# Shaping a minibinder against the C-terminal domain of DnaA

A helical methionine, set between a proline and a threonine, marked one end of the site on the target, a bacterial protein containing the C-terminal domain of the replication initiator DnaA. All structures and binding effects described here were computed predictions and do not represent experimental measurements.

Target sequence: MRLAELSKTQKRNPMTKRIKDTIVASRIIEAVCDSAGIEPKEMLSYTRKWRVSYPRFAAMILIRRHTFMSLHDIGKIFKINHANVCYALRKLATSKPGDRLAATYQAAEQALIQQNENL

Starting binder, 94 residues: SSDADRARFIELPDSVDFRRLERIIDSPRFLEASEEIYERIYGGGGASDPEEAERLRQPYLSDLDPLFDELAAEGLATPIEAEMLKAIARLALA

Predicted structure:
Amino acid sequence: MRLAELSKTQKRNPMTKRIKDTIVASRIIEAVCDSAGIEPKEMLSYTRKWRVSYPRFAAMILIRRHTFMSLHDIGKIFKINHANVCYALRKLATSKPGDRLAATYQAAEQALIQQNENL
Amino acid sequence: SSDADRARFIELPDSVDFRRLERIIDSPRFLEASEEIYERIYGGGGASDPEEAERLRQPYLSDLDPLFDELAAEGLATPIEAEMLKAIARLALA
Repeated sequence: MRLAELSKTQKRNPMTKRIKDTIVASRIIEAVCDSAGIEPKEMLSYTRKWRVSYPRFAAMILIRRHTFMSLHDIGKIFKINHANVCYALRKLATSKPGDRLAATYQAAEQALIQQNENL
Repeated sequence: SSDADRARFIELPDSVDFRRLERIIDSPRFLEASEEIYERIYGGGGASDPEEAERLRQPYLSDLDPLFDELAAEGLATPIEAEMLKAIARLALA
């Protein structure tokens, strides 16, 4: 799907797309941090408190959904093993409406939509 | 180093406007020059072997550094934006 939608020029040079996706990841992290009331430095730390870790999971999931970054590429940004990115995806997928992670993700998604409308 | 590049990435929202960086990367000037670099390095079929394609990322990265310096010299990026883009490119491709 993603590759089939690229122009011929964009398909021939995937390196530019990887660079742009990394900038988009920073933009997503900022939007999620704003929605959660935390700093990017705090999100990219290793704390496991849900006030920080659930926004971090939301950011990983949104980056995965809005870019072509692999689980390994996302893991490099957060300085974690790609298995932990997988865990975040699975945890949201098994969450029920109203669960803390699901609520955090919904708020993060709305913040990203608002950011994109303001661009 | 990758730790330094990640540290600069963490500071990105406080250092530069990410919309500016996106515009630079989307500009015809960058897209045309980066395509020329890509064709020079990968155009001989090196992308078809995964191990060779991986190794070719390093010379591609190496050739991007002077491009970012050219953008700054041309006034299309500030020096701070150019340095941030170098760090981002290393983080994305290294």

Binder helices 3 and 4 flanked that methionine, target Met15. Helices 2 and 5 met the target helix bearing Ile19 and Ile23, while helix 1 reached target Leu44 and Lys79. Each mutant was made from the baseline, the best design so far, and compared with it.

## 1. F18K

For F18K, predicted binding held roughly steady. In helix 2, binder Phe18 had packed against target Arg27, Glu30 and Gln115. Lysine lay against Ser26 and Arg27 and formed a salt bridge with Glu30, which may have offset the loss of the ring.

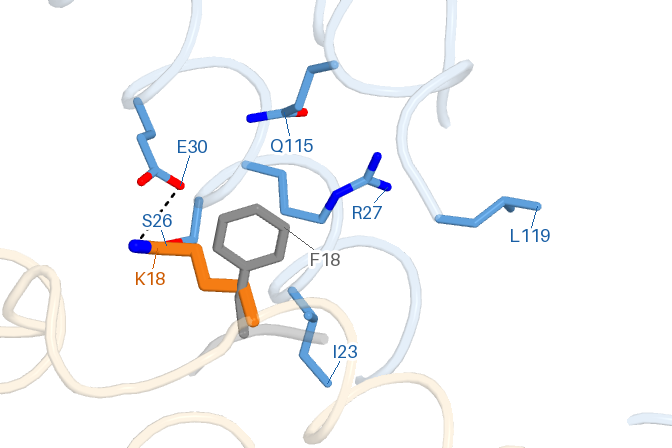
F18K near target Ser26, Arg27 and Glu30, with the old side chain gray, the new one orange and target residues blue. In every panel, a dashed line is a polar contact in that particular model; the discussion ignores those that don't recur across predictions.

## 2. L64I+I88L

The predicted change in binding for L64I+I88L was negligible. Position 64 in helix 4 lost a marginal contact with target Ile19. In helix 5, leucine covered target Thr22 and Ile23 as isoleucine had, suggesting that either hydrophobic shape fitted.

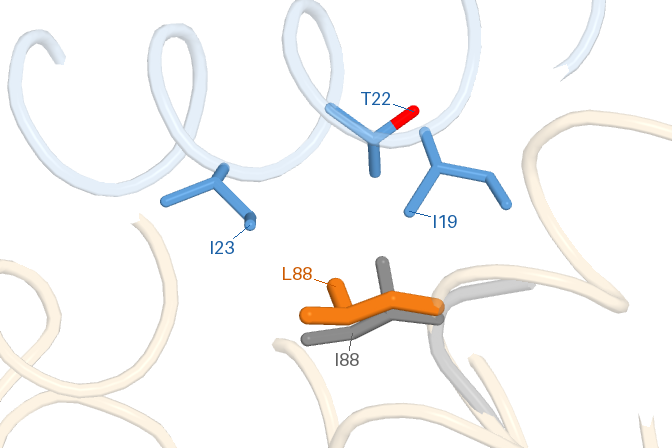
I88L beside target Ile19, Thr22 and Ile23.

## 3. L85I

Introducing L85I was predicted to leave binding intact. Leu85 in binder helix 5 had only grazed target Ile23, and isoleucine made no lasting contact, so there was probably little to lose.

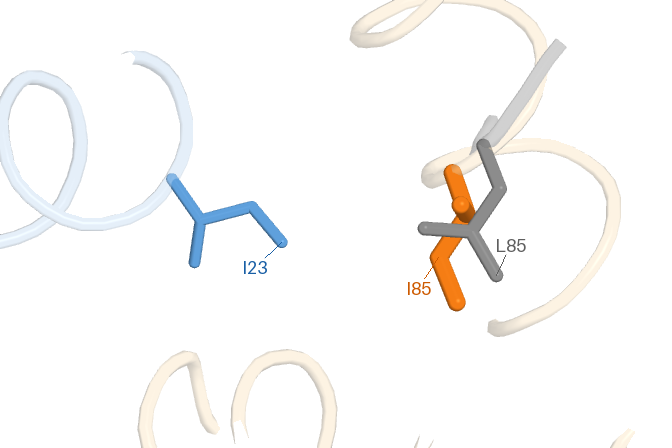
L85I near target Ile23.

## 4. E35Q

Carrying E35Q, the binder was expected to attach about as firmly as before. Glu35 in helix 3 had brushed target Arg12 and Asn13, and glutamine was similarly loose beside Thr9, Gln10 and Asn13. The negative charge appeared dispensable.

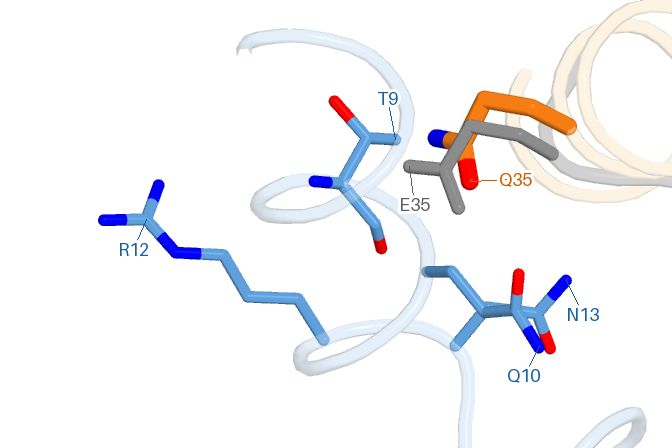
E35Q with target Thr9, Gln10, Arg12 and Asn13.

## 5. Y60F+A92V

With Y60F+A92V in place, the binder matched the baseline in predicted binding. Without its hydroxyl, ring 60 in helix 4 kept target Met15 and added Thr16. The larger valine in helix 5 kept target Arg18 and Ile19 and added Thr22. This extra packing brought no evident benefit.

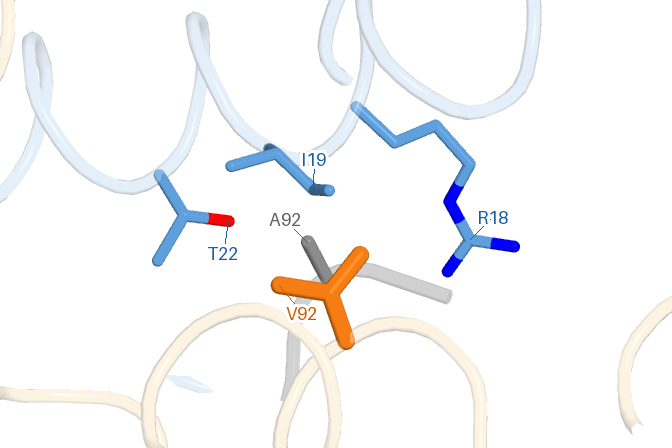
A92V against target Arg18, Ile19 and Thr22.

## 6. D26G

By the prediction, D26G was a non-event for binding. Glycine removed the packing and salt bridge between Asp26, in binder helix 2, and target Lys20. Exposed ion pairs often contribute little because water competes for both partners, which may have applied here.

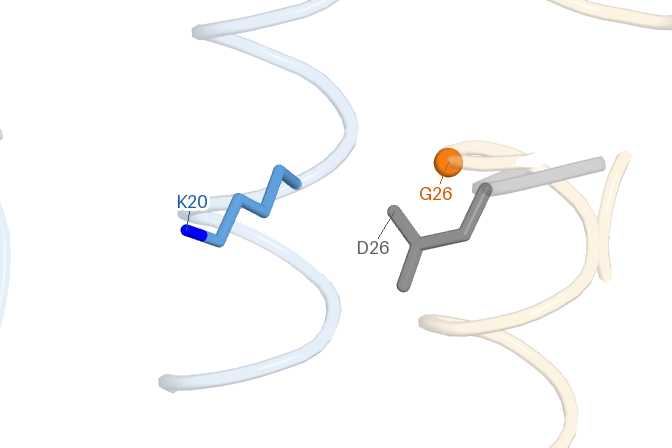
D26G opposite target Lys20.

## 7. R6E+E22K

For R6E+E22K, predicted binding was about level, although the binder shifted. In helix 1, glutamate traded Arg6's hydrogen bonds to the backbone of target Leu44 and Ile77 for a salt bridge with Lys79. In helix 2, Lys22 gave up the bridge to target Arg27, kept Ile23 and hydrogen-bonded to the Leu119 backbone. The new partners may have compensated for the old.

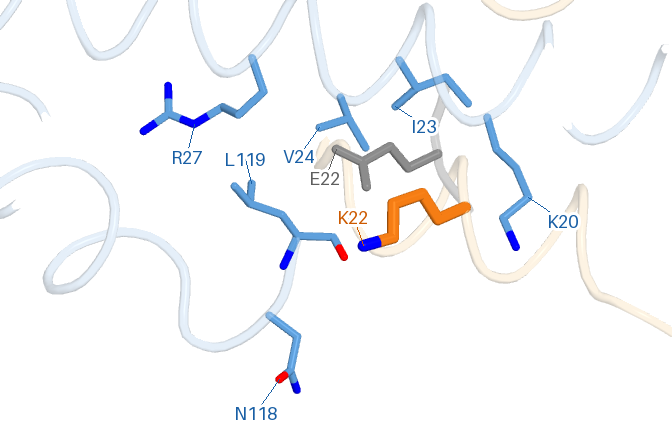
E22K near target Ile23, Arg27 and Leu119.

## 8. L12Y+R19K

The computed effect of L12Y+R19K on binding was minimal. In helix 1, tyrosine lost Leu12's contact with target Ser26. In helix 2, lysine left target Leu119 and only skimmed Arg27, Gln115 and Glu117. Neither original contact seemed essential, and no mutant had yet displaced the starting design.

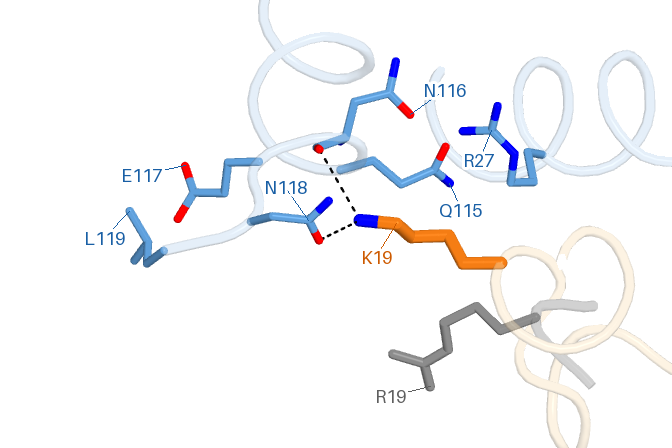
R19K near target Arg27, Gln115, Glu117 and Leu119.

## 9. D17S+L93N

Introducing D17S+L93N was predicted to raise binding, and this mutant became the baseline. Loop position 17 had no stable target contact in either form. In helix 5, Leu93 had packed against target Met15, Arg18 and Ile19. Asparagine gave up Ile19 but added hydrogen bonds to Arg18 and the Met15 backbone.

A short amide can both donate and accept hydrogen bonds, making Asn93 a plausible source of the gain, although neither substitution was tested alone. The binder also shifted: its Phe9 reached target Pro40 and Leu44, while Asp3 and Arg6 released target Lys79.

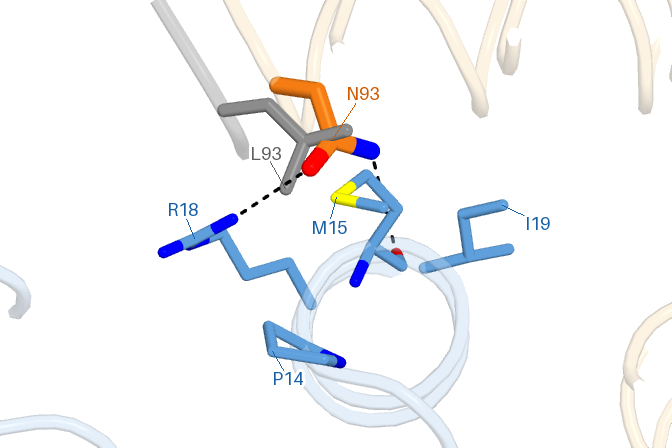
L93N beside target Met15, Arg18 and Ile19.

## 10. F18Y+S34N

Carrying F18Y+S34N, the binder was expected to attach far less firmly. Tyr18 retained phenylalanine's contacts with target Ile23, Ser26, Arg27 and Glu30. In helix 3, Asn34 hydrogen-bonded to target Thr16, which serine had scarcely touched. Elsewhere, binder Phe30 lost Thr16, and binder Ile25 and Asp26 lost target Arg12. The larger Asn34 might have disturbed this region, but the contacts did not clearly explain so large a fall.

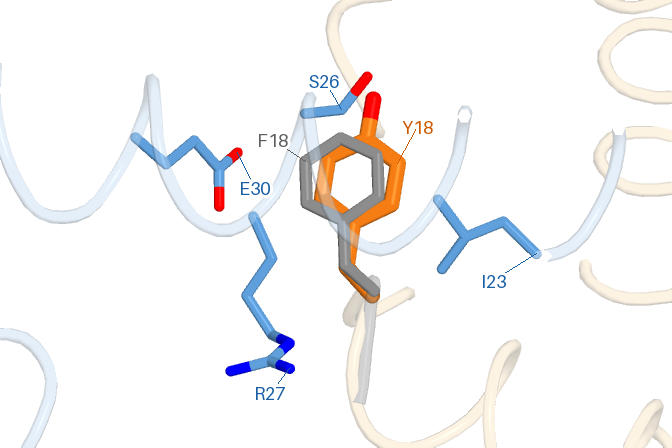
F18Y against target Ile23, Ser26, Arg27 and Glu30.

## 11. E22Q+L61V

With E22Q+L61V in place, the binder fell far below the baseline in predicted binding and could not be placed reliably on the target. Glu22 had bridged target Lys20 and Arg27, and Leu61 in helix 4 had packed against target Met15. Glutamine removed the charge, while valine shortened the side chain. The earlier tolerance of Lys22 cast suspicion on L61V, but that result came from a different background.

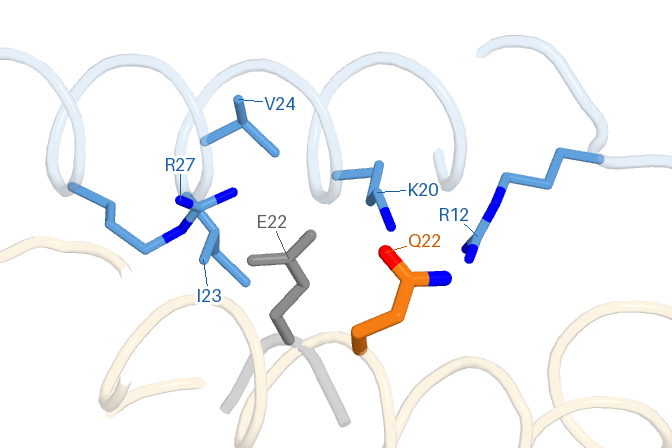
E22Q near target Lys20 and Arg27, with the mutant laid onto the baseline's pose.

## 12. F9Y

F9Y emerged from the prediction as neutral for binding. Both rings in helix 1 packed against target Ser26, Ile29, Pro40 and Leu44, so the hydroxyl apparently found room without adding a useful bond.

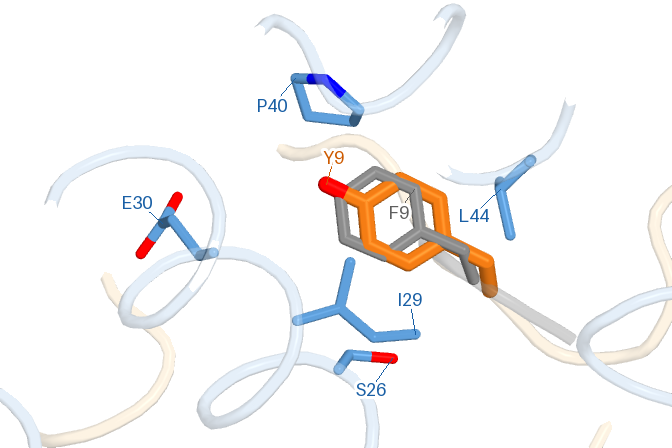
F9Y among target Ser26, Ile29, Pro40 and Leu44.

## 13. R57D+N93Q

For R57D+N93Q, predicted binding was lower. In helix 4, aspartate exchanged Arg57's packing on target Met15 for a salt bridge with target Arg18. Gln93 still touched Met15 but lost asparagine's hydrogen bonds to Arg18 and the Met15 backbone. Glutamine may have been too long for those bonds, or aspartate too short to cover the methionine; either way, the new ion pair did not prevent the decline.

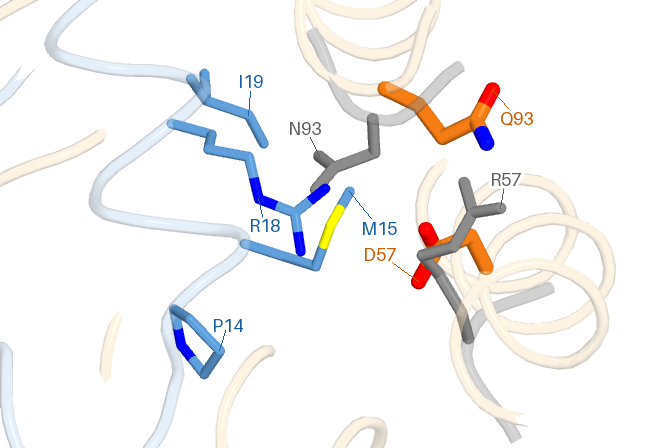
N93Q and R57D around target Met15 and Arg18.

## 14. Y42F+R57L

The predicted change in binding for Y42F+R57L was a large decrease, and no dependable arrangement of the complex emerged. Tyr42 in helix 3 and Arg57 had both packed against target Met15. Both mutants that shortened Arg57 fared worse, hinting that its long side chain mattered, but loss of the Tyr42 hydroxyl could also have contributed here.

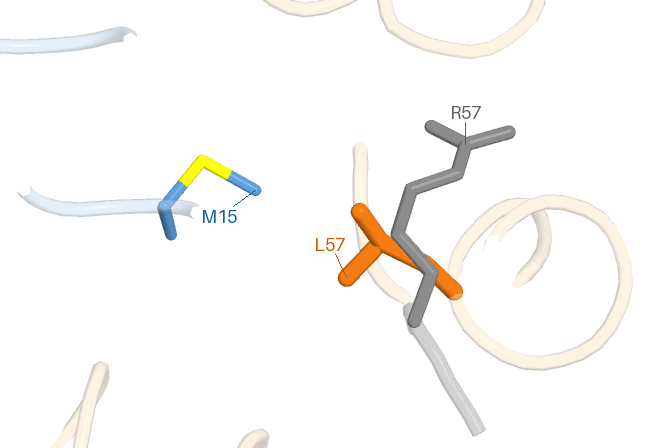
R57L beside target Met15.

## 15. E35Y

Introducing E35Y was expected to leave binding much as it was. In this baseline, Glu35 packed against target Arg12 and Asn13 and hydrogen-bonded to the latter's side chain and backbone. Tyrosine lay against target Lys11 instead. As with E35Q, the glutamate seemed replaceable.

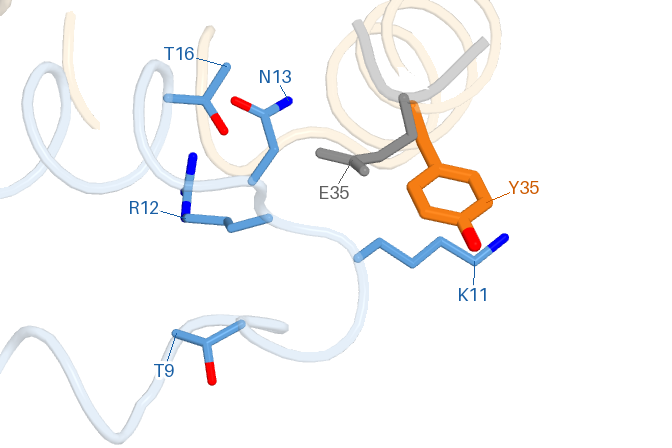
E35Y near target Lys11, Arg12 and Asn13.

## 16. L31G+E35R

Carrying L31G+E35R, the binder was predicted to attach less firmly. Both helix 3 positions lost target Arg12: Gly31 barely reached Thr9, and Arg35 packed against Thr9 while forfeiting the hydrogen bonds to Asn13. Glycine may have loosened the helix, or arginine may have been unwelcome near target Lys11 and Arg12. The pair could not separate these possibilities.

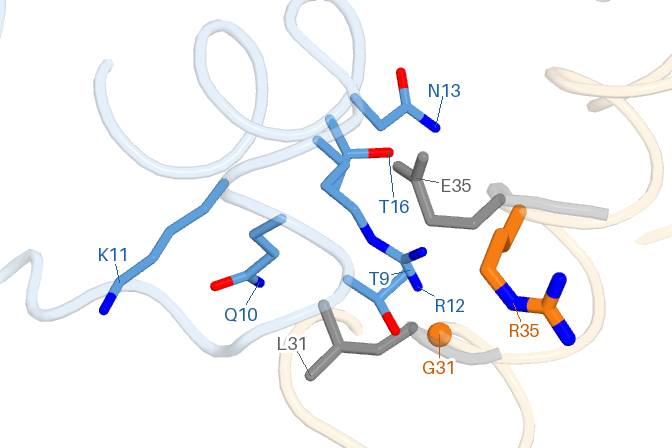
E35R and L31G near target Thr9, Arg12 and Asn13.

## 17. P13W

With P13W in place, the binder outperformed the baseline in predicted binding and replaced it. Pro13 in helix 1 had made no persistent target contact. Tryptophan spread across target Ser26, Ile29, Glu30, Pro40 and Leu44 and hydrogen-bonded to Glu30.

The broad indole ring probably suited this partly hydrophobic patch, whose acidic edge offered a partner for the ring NH. It took over Ser26 and Ile29 from binder Phe9. Meanwhile, binder Asp3 regained its salt bridge with target Lys79, and Arg6 its hydrogen bonds to the Leu44 and Ile77 backbone.

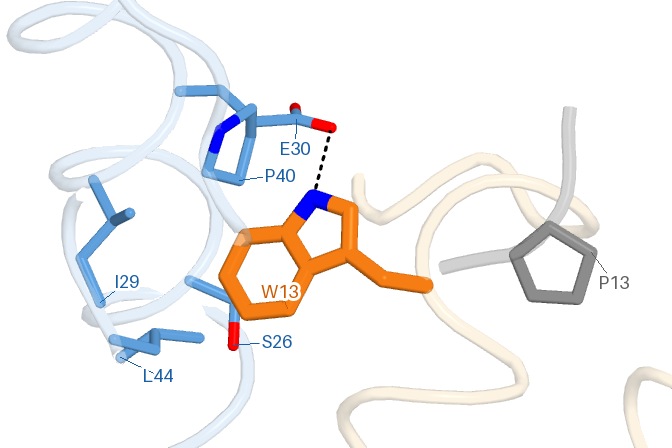
P13W against target Ser26, Ile29, Glu30, Pro40 and Leu44, with the old binder laid onto the new pose.

## 18. L21M+Y42W

In the modelling, L21M+Y42W made little difference to binding and was not retained. Methionine in helix 2 packed against target Ile23 as leucine had. Trp42 packed against target Met15, which tyrosine had only grazed in this baseline, but binder Trp13 lost its hydrogen bond to target Glu30. Gains and losses may have cancelled.

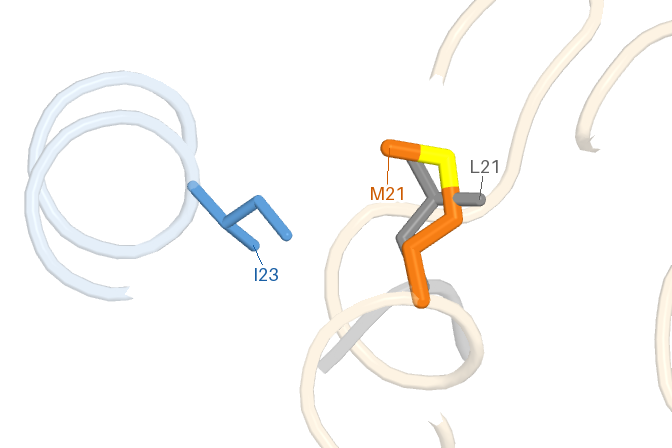
L21M against target Ile23.

## The resulting design

The best design carried P13W+D17S+L93N. Its predicted binding was far better than that of the starting design, and its interface was modelled with confidence.

Final sequence: SSDADRARFIELWDSVSFRRLERIIDSPRFLEASEEIYERIYGGGGASDPEEAERLRQPYLSDLDPLFDELAAEGLATPIEAEMLKAIARLANA

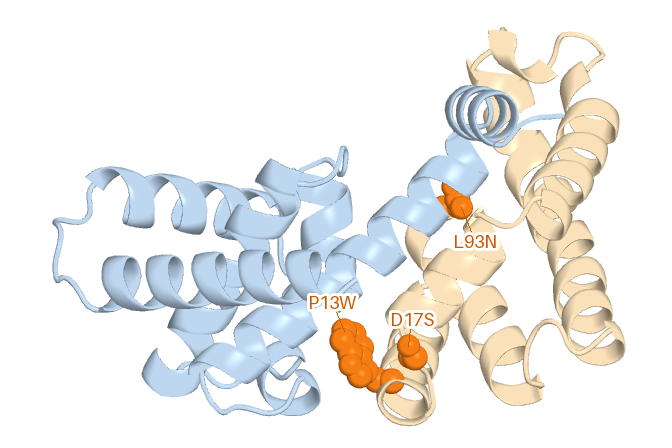
The final complex, with the target pale blue, the binder pale orange and side chains differing from the start shown as orange spheres.

## What the target wanted from a binder

The predictions most clearly favored a large aromatic side chain at binder position 13, with tryptophan covering target Ile29, Pro40 and Leu44 beside Glu30. They also favored asparagine at 93, introduced together with Ser17, where a short amide could bond to the target Met15 backbone.

Between these points, binder Phe18, Leu21, Ile25, Ile88 and Ala89 supplied hydrophobic cover for target Ile19 and Ile23, and similar side chains were tolerated at 21 and 88. Binder Glu22 and Asp26 faced the target's basic residues, although individual salt bridges often seemed expendable.

The predictions argued against shortening binder Arg57 or Leu61, which joined Tyr60 around target Met15, and against the pairs F18Y+S34N and L31G+E35R. All these warnings came from double mutants, so none implicated a single substitution. Overall, the predictions favored keeping the methionine enclosed and placing a broad ring on the Ile29 patch over simply adding charge pairs.